The target is an ArsR family transcriptional regulator from the DPANN group.

Target sequence: MNDELRIFLARSKLRIKVLQELDEKPQIASFLAKKIKKHREVVSRIFLDLQKRTLAICTNPKAPSFRHYKITDKGKITLKELRDLEF

Starting nanobody (VHH), numbered sequentially along the chain: QVQLVESGGGLVQAGGSLRLSCAASGRTDDILVDGWFRQAPGKEREFVAAIAWLGDKTYYADSVKGRFTISRDNAKNTVYLQMNSLKPEDTAVYYCAAAGTLLPTRSASSFNYWGQGTQVTVSS

In silico complex, binder last:
């Protein structure tokens, strides 16, 4: 995990929580937002930020709504590395 | 805002044990690392132990490793410091602290939130 990814995640419990939820199963922003009691727009922004960094991917990008996101192999590795951080 | 309250300090003989508690209230979602620092008279506040929210990974100063155990009860928003095999040099005011990052240093300046402190005195 490079320093940019480390900083991106290490300062946001919410980004880590969203990535953890994607590790459990594919997610839709509106449904996950209800589960974690956040606004849909916040979760949707996080999905896009995770996808930009190849930590998540949308499996149905052409759908007009209910876009499904899943964690990538890089996302799974990144979560493991966060758990193993030393300081 | 986050408030941290320590309890469990007191007087104990060398070789004894104490358990410190740190109850957190307020915006606890802002906490990613919980820690304990201590300050003996005339000395700077020093790092004792920390626990990360993610994965419950623990960290210890060399002087306490093997004797002290930090743990966290997420349901109670409470962090504990179990102190065993206490020595007179462990005598200090113990502070719980919290950081809003997974990457704090062991410096007190890396921690954003602080309790009032609880006195631990270990007699010979």

All structures and effects described here are computed predictions, plausible but not verified by measurement.

## Variant 1: L102F/R106Y

Both changes lie in the binder's CDR3. L102 packs against target A10 and shares a backbone hydrogen bond with it, while R106 rests on the target's last residue, F87, and hydrogen-bonds to its backbone. The predicted call is that binding is greatly reduced. No reliable pose emerges, and the starting design is kept. The aromatic rings may fit poorly, but their effects cannot be separated.

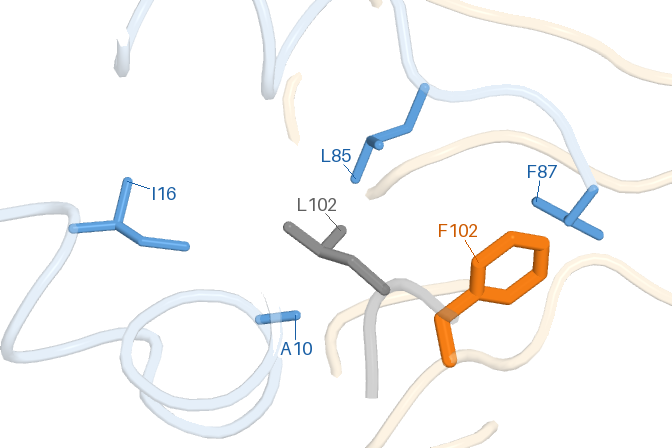
L102F overlaid on the earlier pose near target A10, I16, L85 and F87, with the old side chain gray, the new one orange and target residues blue. These views use one predicted model apiece and draw its polar contacts as dashes; only those that persist from model to model count as bonds in the text.

## Variant 2: R106G

This change alone removes the side chain that lies against target F87. As modeled, it appears to impair binding relative to the starting design. The complex has no well-defined pose. Glycine gives up the arginine's contacts and may also make CDR3 too flexible.

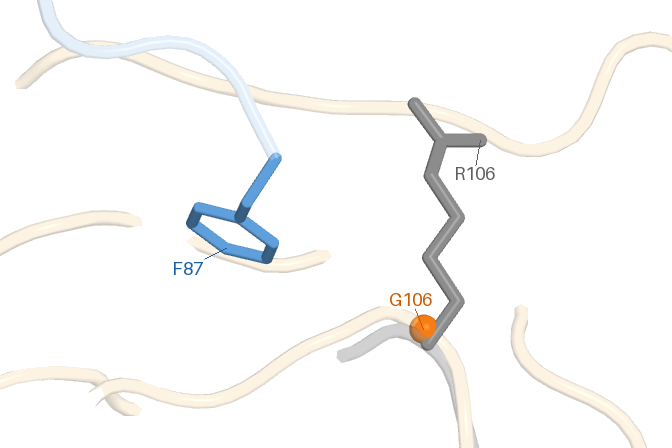
R106G overlaid on the earlier pose beside target F87.

## Variant 3: Y59S/R106P

Binder Y59, in CDR2, hydrogen-bonds to the backbone of target L85 and packs against E86 and F87, the residue that R106 also engages. The pair of changes leaves the predicted hold on the target tighter than at the start, and both are carried forward.

S59 retains only the contact with F87, and P106 makes no persistent contact. Binder A52 now meets F87, while L103 loses target A10. Serine may give the target's tail more room, and proline may stiffen CDR3 where glycine would loosen it, but neither is tested alone.

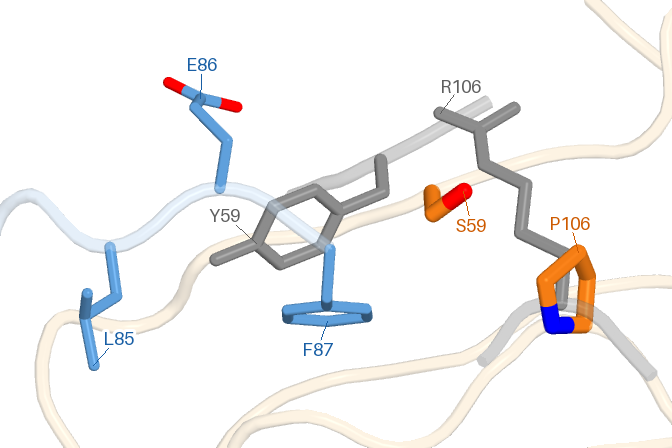
Y59S/R106P with target L85, E86 and F87.

## Variant 4: D29N/L54E

In the best design so far, D29 of CDR1 forms a salt bridge with target K17, and L54 of CDR2 lies against target I16, L82 and R83. The prediction for this pair is much weaker binding. No dependable pose is found. Asparagine removes the bridging charge and glutamate brings a charge to a largely hydrophobic patch, so either could be responsible.

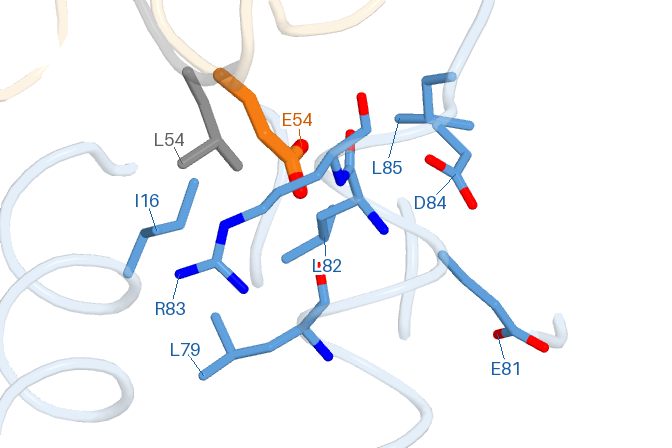
L54E overlaid on the earlier pose among target I16, L82, R83 and their neighbors.

## Variant 5: D29A

Modeled here is a single change that removes the binder carboxylate paired with target K17, and it appears to impair binding severely. The binder no longer docks in a defined way. This suggests that the acid matters, plausibly because the facing surface is rich in lysine.

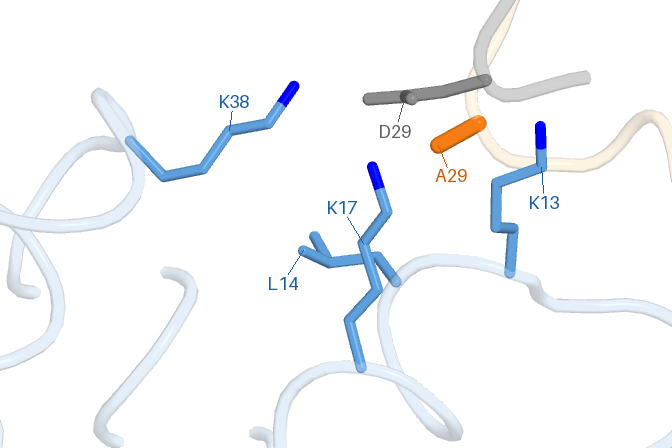
D29A overlaid on the earlier pose near target K13, L14, K17 and K38.

## Variant 6: L32D

L32, in CDR1, packs against the helical target residue K13. Aspartate here leaves the predicted grip far looser than that of the best design so far. The placement of the binder becomes uncertain. Although an acid might seem to suit a lysine, the leucine probably uses the hydrocarbon part of that side chain, which aspartate covers poorly.

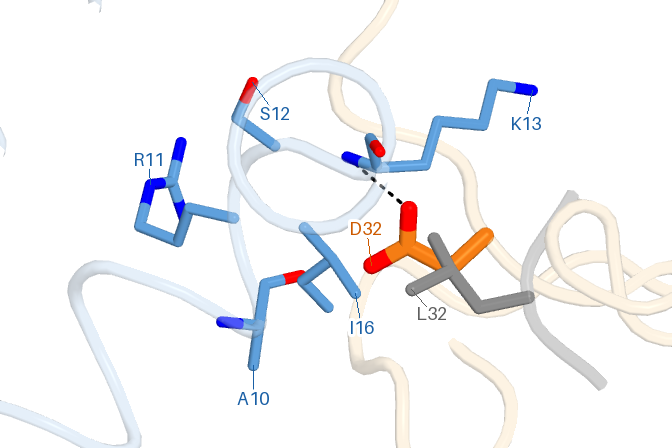
L32D with target A10, R11, S12, K13 and I16.

## Variant 7: L32N

The same binder leucine, resting on target K13, is exchanged for a neutral amide. The computed result is a large reduction in binding, again without a trustworthy pose. Since asparagine fares like aspartate, the loss of nonpolar packing is a likelier cause than the added charge.

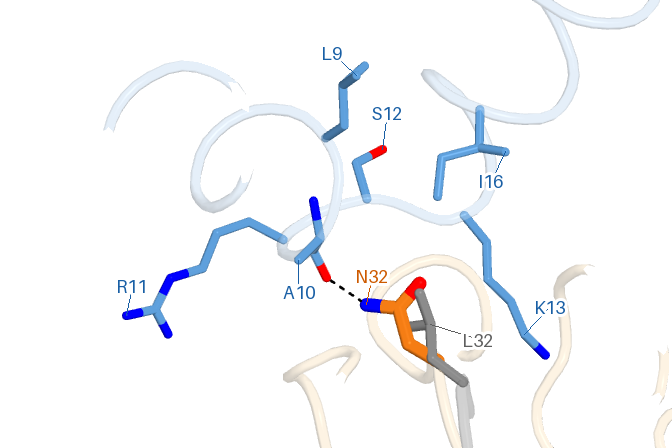
L32N with target L9, A10, R11, S12, K13 and I16.

## Variant 8: D29F

An aromatic ring replaces the binder aspartate that pairs with target K17. In the model, this appears to weaken binding sharply. No settled pose results. A large hydrophobic side chain serves no better than a small one, consistent with a need for negative charge.

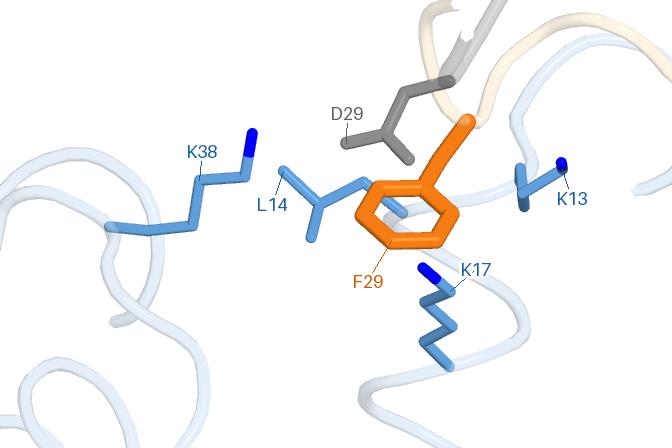
D29F overlaid on the earlier pose near target K13, L14, K17 and K38.

## Variant 9: L32F/S59Y

Binder L32 contacts target K13, and S59, which reverts here to the starting tyrosine, contacts target F87. These changes leave the predicted hold much looser than in the best design so far. The docking is unresolved. Phenylalanine may be too bulky beside K13, or tyrosine may crowd the target's tail, and this variant cannot distinguish the two.

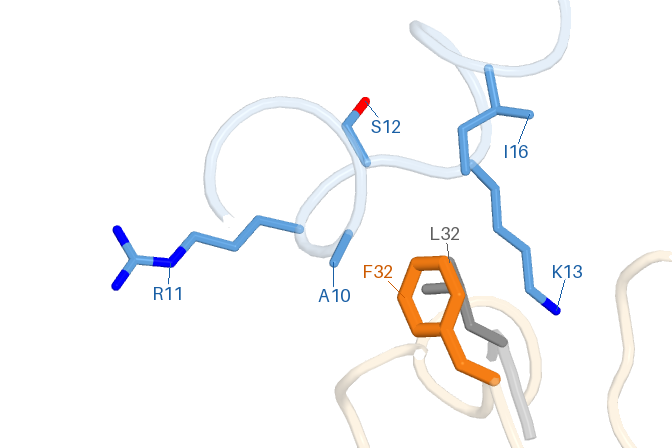
L32F with target A10, R11, S12, K13 and I16.

## Variant 10: I51D

I51, in CDR2, only grazes target F87. The predicted verdict is greatly reduced binding, and no credible pose is obtained. So marginal a contact does not explain the loss. This position usually faces the nanobody core, where a charge could disturb the support for CDR2.

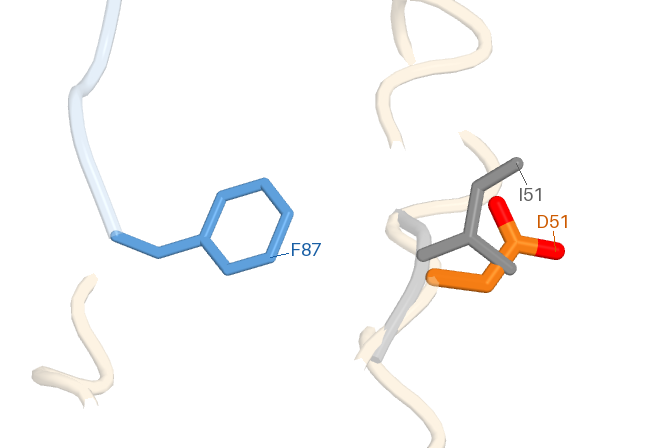
I51D beside target F87.

## Variant 11: A52R

The small side chain of A52, in CDR2, packs against target F87. Arginine is modeled in its place and appears to enhance binding over the best design so far, so it is carried forward.

R52 keeps the F87 contact, packs against target L85 and hydrogen-bonds to the L85 backbone. Binder L102 also gains contact with target I16. Arginine probably suits this site because its long stem can lie along hydrophobic residues while its tip donates hydrogen bonds to the exposed backbone of the tail.

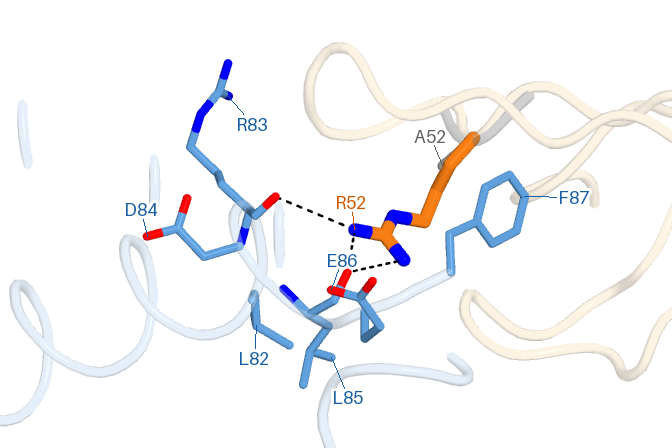
A52R with target residues L82 through F87.

## Variant 12: G100L/P104T

Both positions are in CDR3, where G100 just brushes target A10 and R11, and P104 has only slight contact with target F87. The two changes leave the predicted hold tighter than in the best design so far, and both are retained.

L100 remains peripheral, whereas T104 packs against target L85. Binder S59 gains a hydrogen bond to the F87 backbone and P106 now lies against F87, although V33 loses that residue. Binder D29 exchanges target K17 for K38 as its salt-bridge partner, and binder R72 is no longer close to the like charge of target K13. The benefit may come from a general reseating of the binder and cannot be assigned to either change.

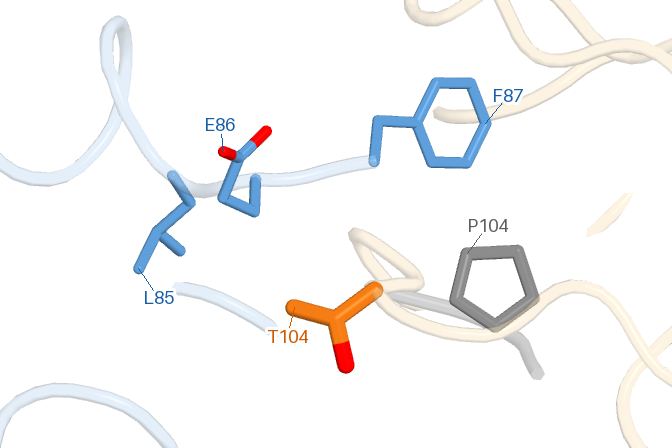
P104T with target L85, E86 and F87, the old binder overlaid on the new pose.

## Variant 13: D29A/L32H

In CDR1 of the best design so far, D29 pairs with target K38 and L32 still packs against target K13. The predicted call is a steep fall in binding. The model finds no convincing pose. The salt bridge and the leucine packing are given up together, so the part played by histidine is unknown.

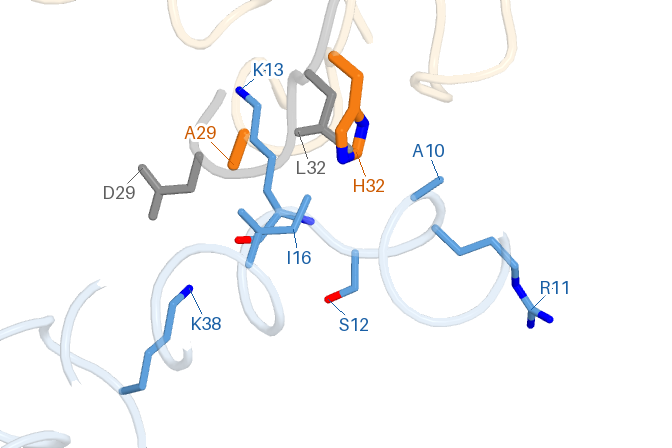
D29A/L32H with target A10, R11, S12, K13, I16 and K38.

## Variant 14: D29A/N112D

This case removes the binder acid paired with target K38 and introduces one at N112, a CDR3 residue with no lasting target contact. Modeled binding appears to be strongly impaired.

A29 only skims target K13, and D112 finds no steady partner. Binder W53 loses target K17, and S59 loses its hydrogen bond to F87. The net charge is unchanged, which suggests that the location of the acid is what counts.

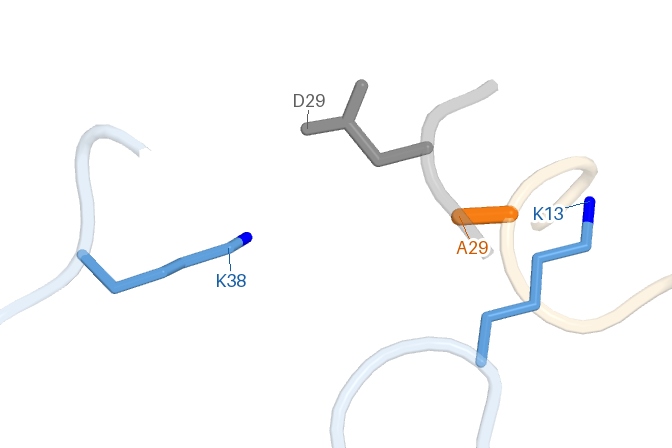
D29A with target K13 and K38.

## Variant 15: D29A/D34N

Two CDR1 acids are neutralized: D29, the partner of target K38, and D34, which makes no regular contact with the target. This leaves the predicted hold far looser than in the best design so far.

A29 hardly reaches target K13, and N34 stays out of contact. Binder V33, L102 and L103 pick up target F87, I16 and R6, respectively. However, the hydrogen bonds from R52 to the E86 backbone and from S59 to the F87 backbone disappear, as does T104 packing against L85. The added packing seems not to offset the lost salt bridge and looser tail.

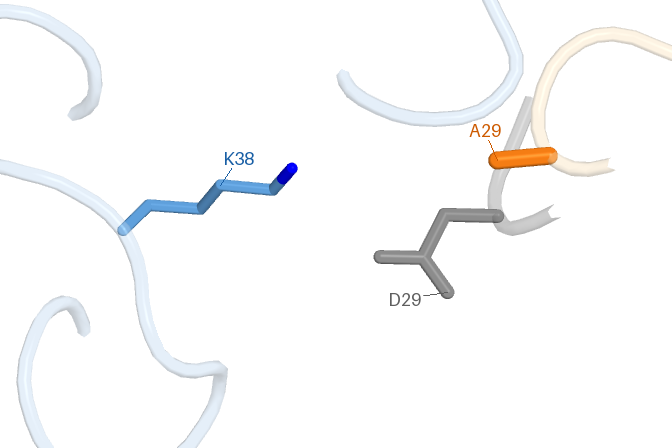
D29A with target K38.

## Variant 16: D29A/S110R

The salt bridge from binder D29 to target K38 is removed, and arginine replaces S110, a CDR3 residue without sustained target contact. The prediction is greatly diminished binding, with no clear pose. Loss of D29 could be sufficient, as it accompanies a large predicted decline wherever it is tried.

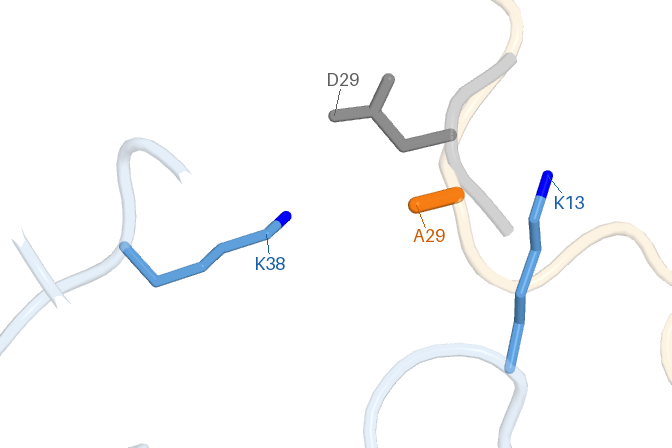
D29A overlaid on the earlier pose near target K13 and K38.

## Variant 17: S107A/S110R

Neither of these CDR3 serines touches the target consistently. When the pair is modeled, it appears to impair binding relative to the best design so far.

The new residues also make no steady contact. Binder V33 regains target F87 and K57 forms a salt bridge with target E86, but binder R72 again approaches the positive K13. The S59 hydrogen bond to F87 is lost, along with T104 packing against L85 and P106 against F87. An indirect shift of CDR3 is a possible cause.

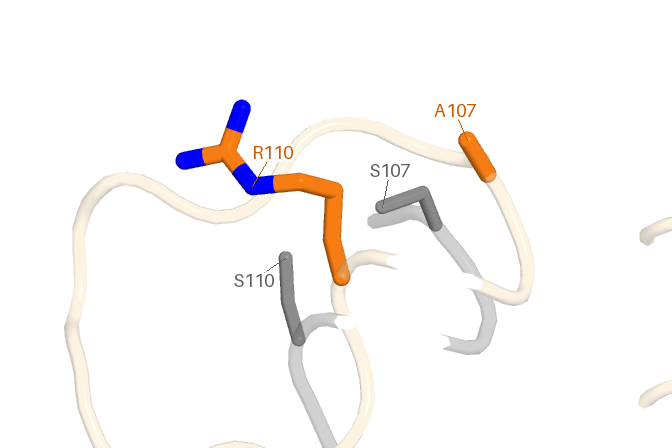
S107A/S110R, with no target residue close enough to be drawn.

## Variant 18: D34N

Binder D34, which has no persistent target contact, is changed alone to its amide. This leaves the predicted hold much looser than in the best design so far.

N34 likewise stays clear of the target. Binder L32 gains target R11, V33 gains F87, and T101 hydrogen-bonds to the A10 backbone, while S59 loses its hydrogen bond and T104 and P106 lose their packing on the tail. Direct contacts at position 34 cannot explain the effect. The aspartate may help organize the binder's loops or complement the positive charge of the target.

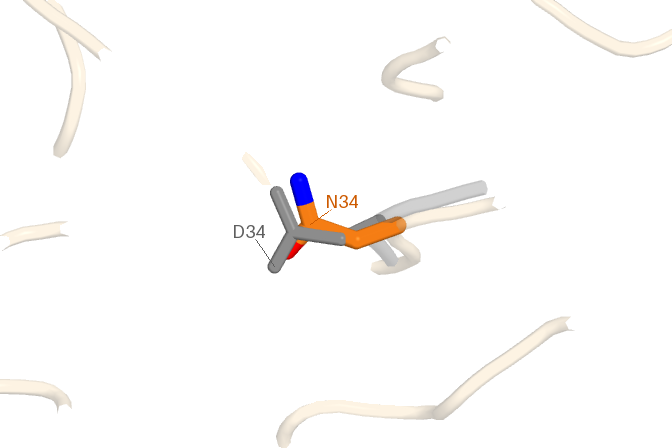
D34N, with no target residue near enough to be drawn.

## Final design

The best design overall is variant 12, which carries A52R/Y59S/G100L/P104T/R106P. It is predicted to bind far better than the starting nanobody, and its interface is modeled with confidence.

Final sequence: QVQLVESGGGLVQAGGSLRLSCAASGRTDDILVDGWFRQAPGKEREFVAAIRWLGDKTSYADSVKGRFTISRDNAKNTVYLQMNSLKPEDTAVYYCAAALTLLTTPSASSFNYWGQGTQVTVSS

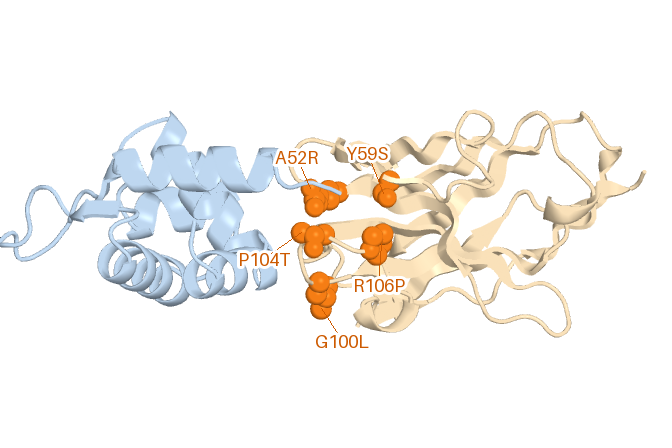
The whole final complex, with the target pale blue, the binder pale orange and side chains that differ from the start as orange spheres.

The predictions favor a binder that holds both the target's helical surface around A10–K17 and its L85–F87 tail. At the tail, they favor a long hydrogen-bond donor at binder position 52, where arginine packs against L85 and F87 and bonds to the backbone of L85 and E86. Binder A50, K57, S59 and P106 surround F87, and T104 lies against L85. The compact S59, T104 and P106, like L100, are supported only as members of paired changes.

On the helical side, the predictions favor an acid at binder position 29, within reach of target K17 or K38, and leucine at position 32 against K13. Binder I31 and L102 make backbone hydrogen bonds to K13 and A10, respectively, and T101 also rests on A10. W53 covers K13, I16 and K17, and L54 covers I16, L82 and R83. These last two sites appear suited to hydrophobic side chains, although neither is tested alone.

The changes to avoid, according to the predictions, are removing the charge of D29 or D34, placing a small polar residue at 32, introducing an acid at 51, and exchanging R106 for glycine. Binder residues with little or no target contact are not necessarily free to change, and new contacts elsewhere do not appear to compensate for a weakened hold on the tail.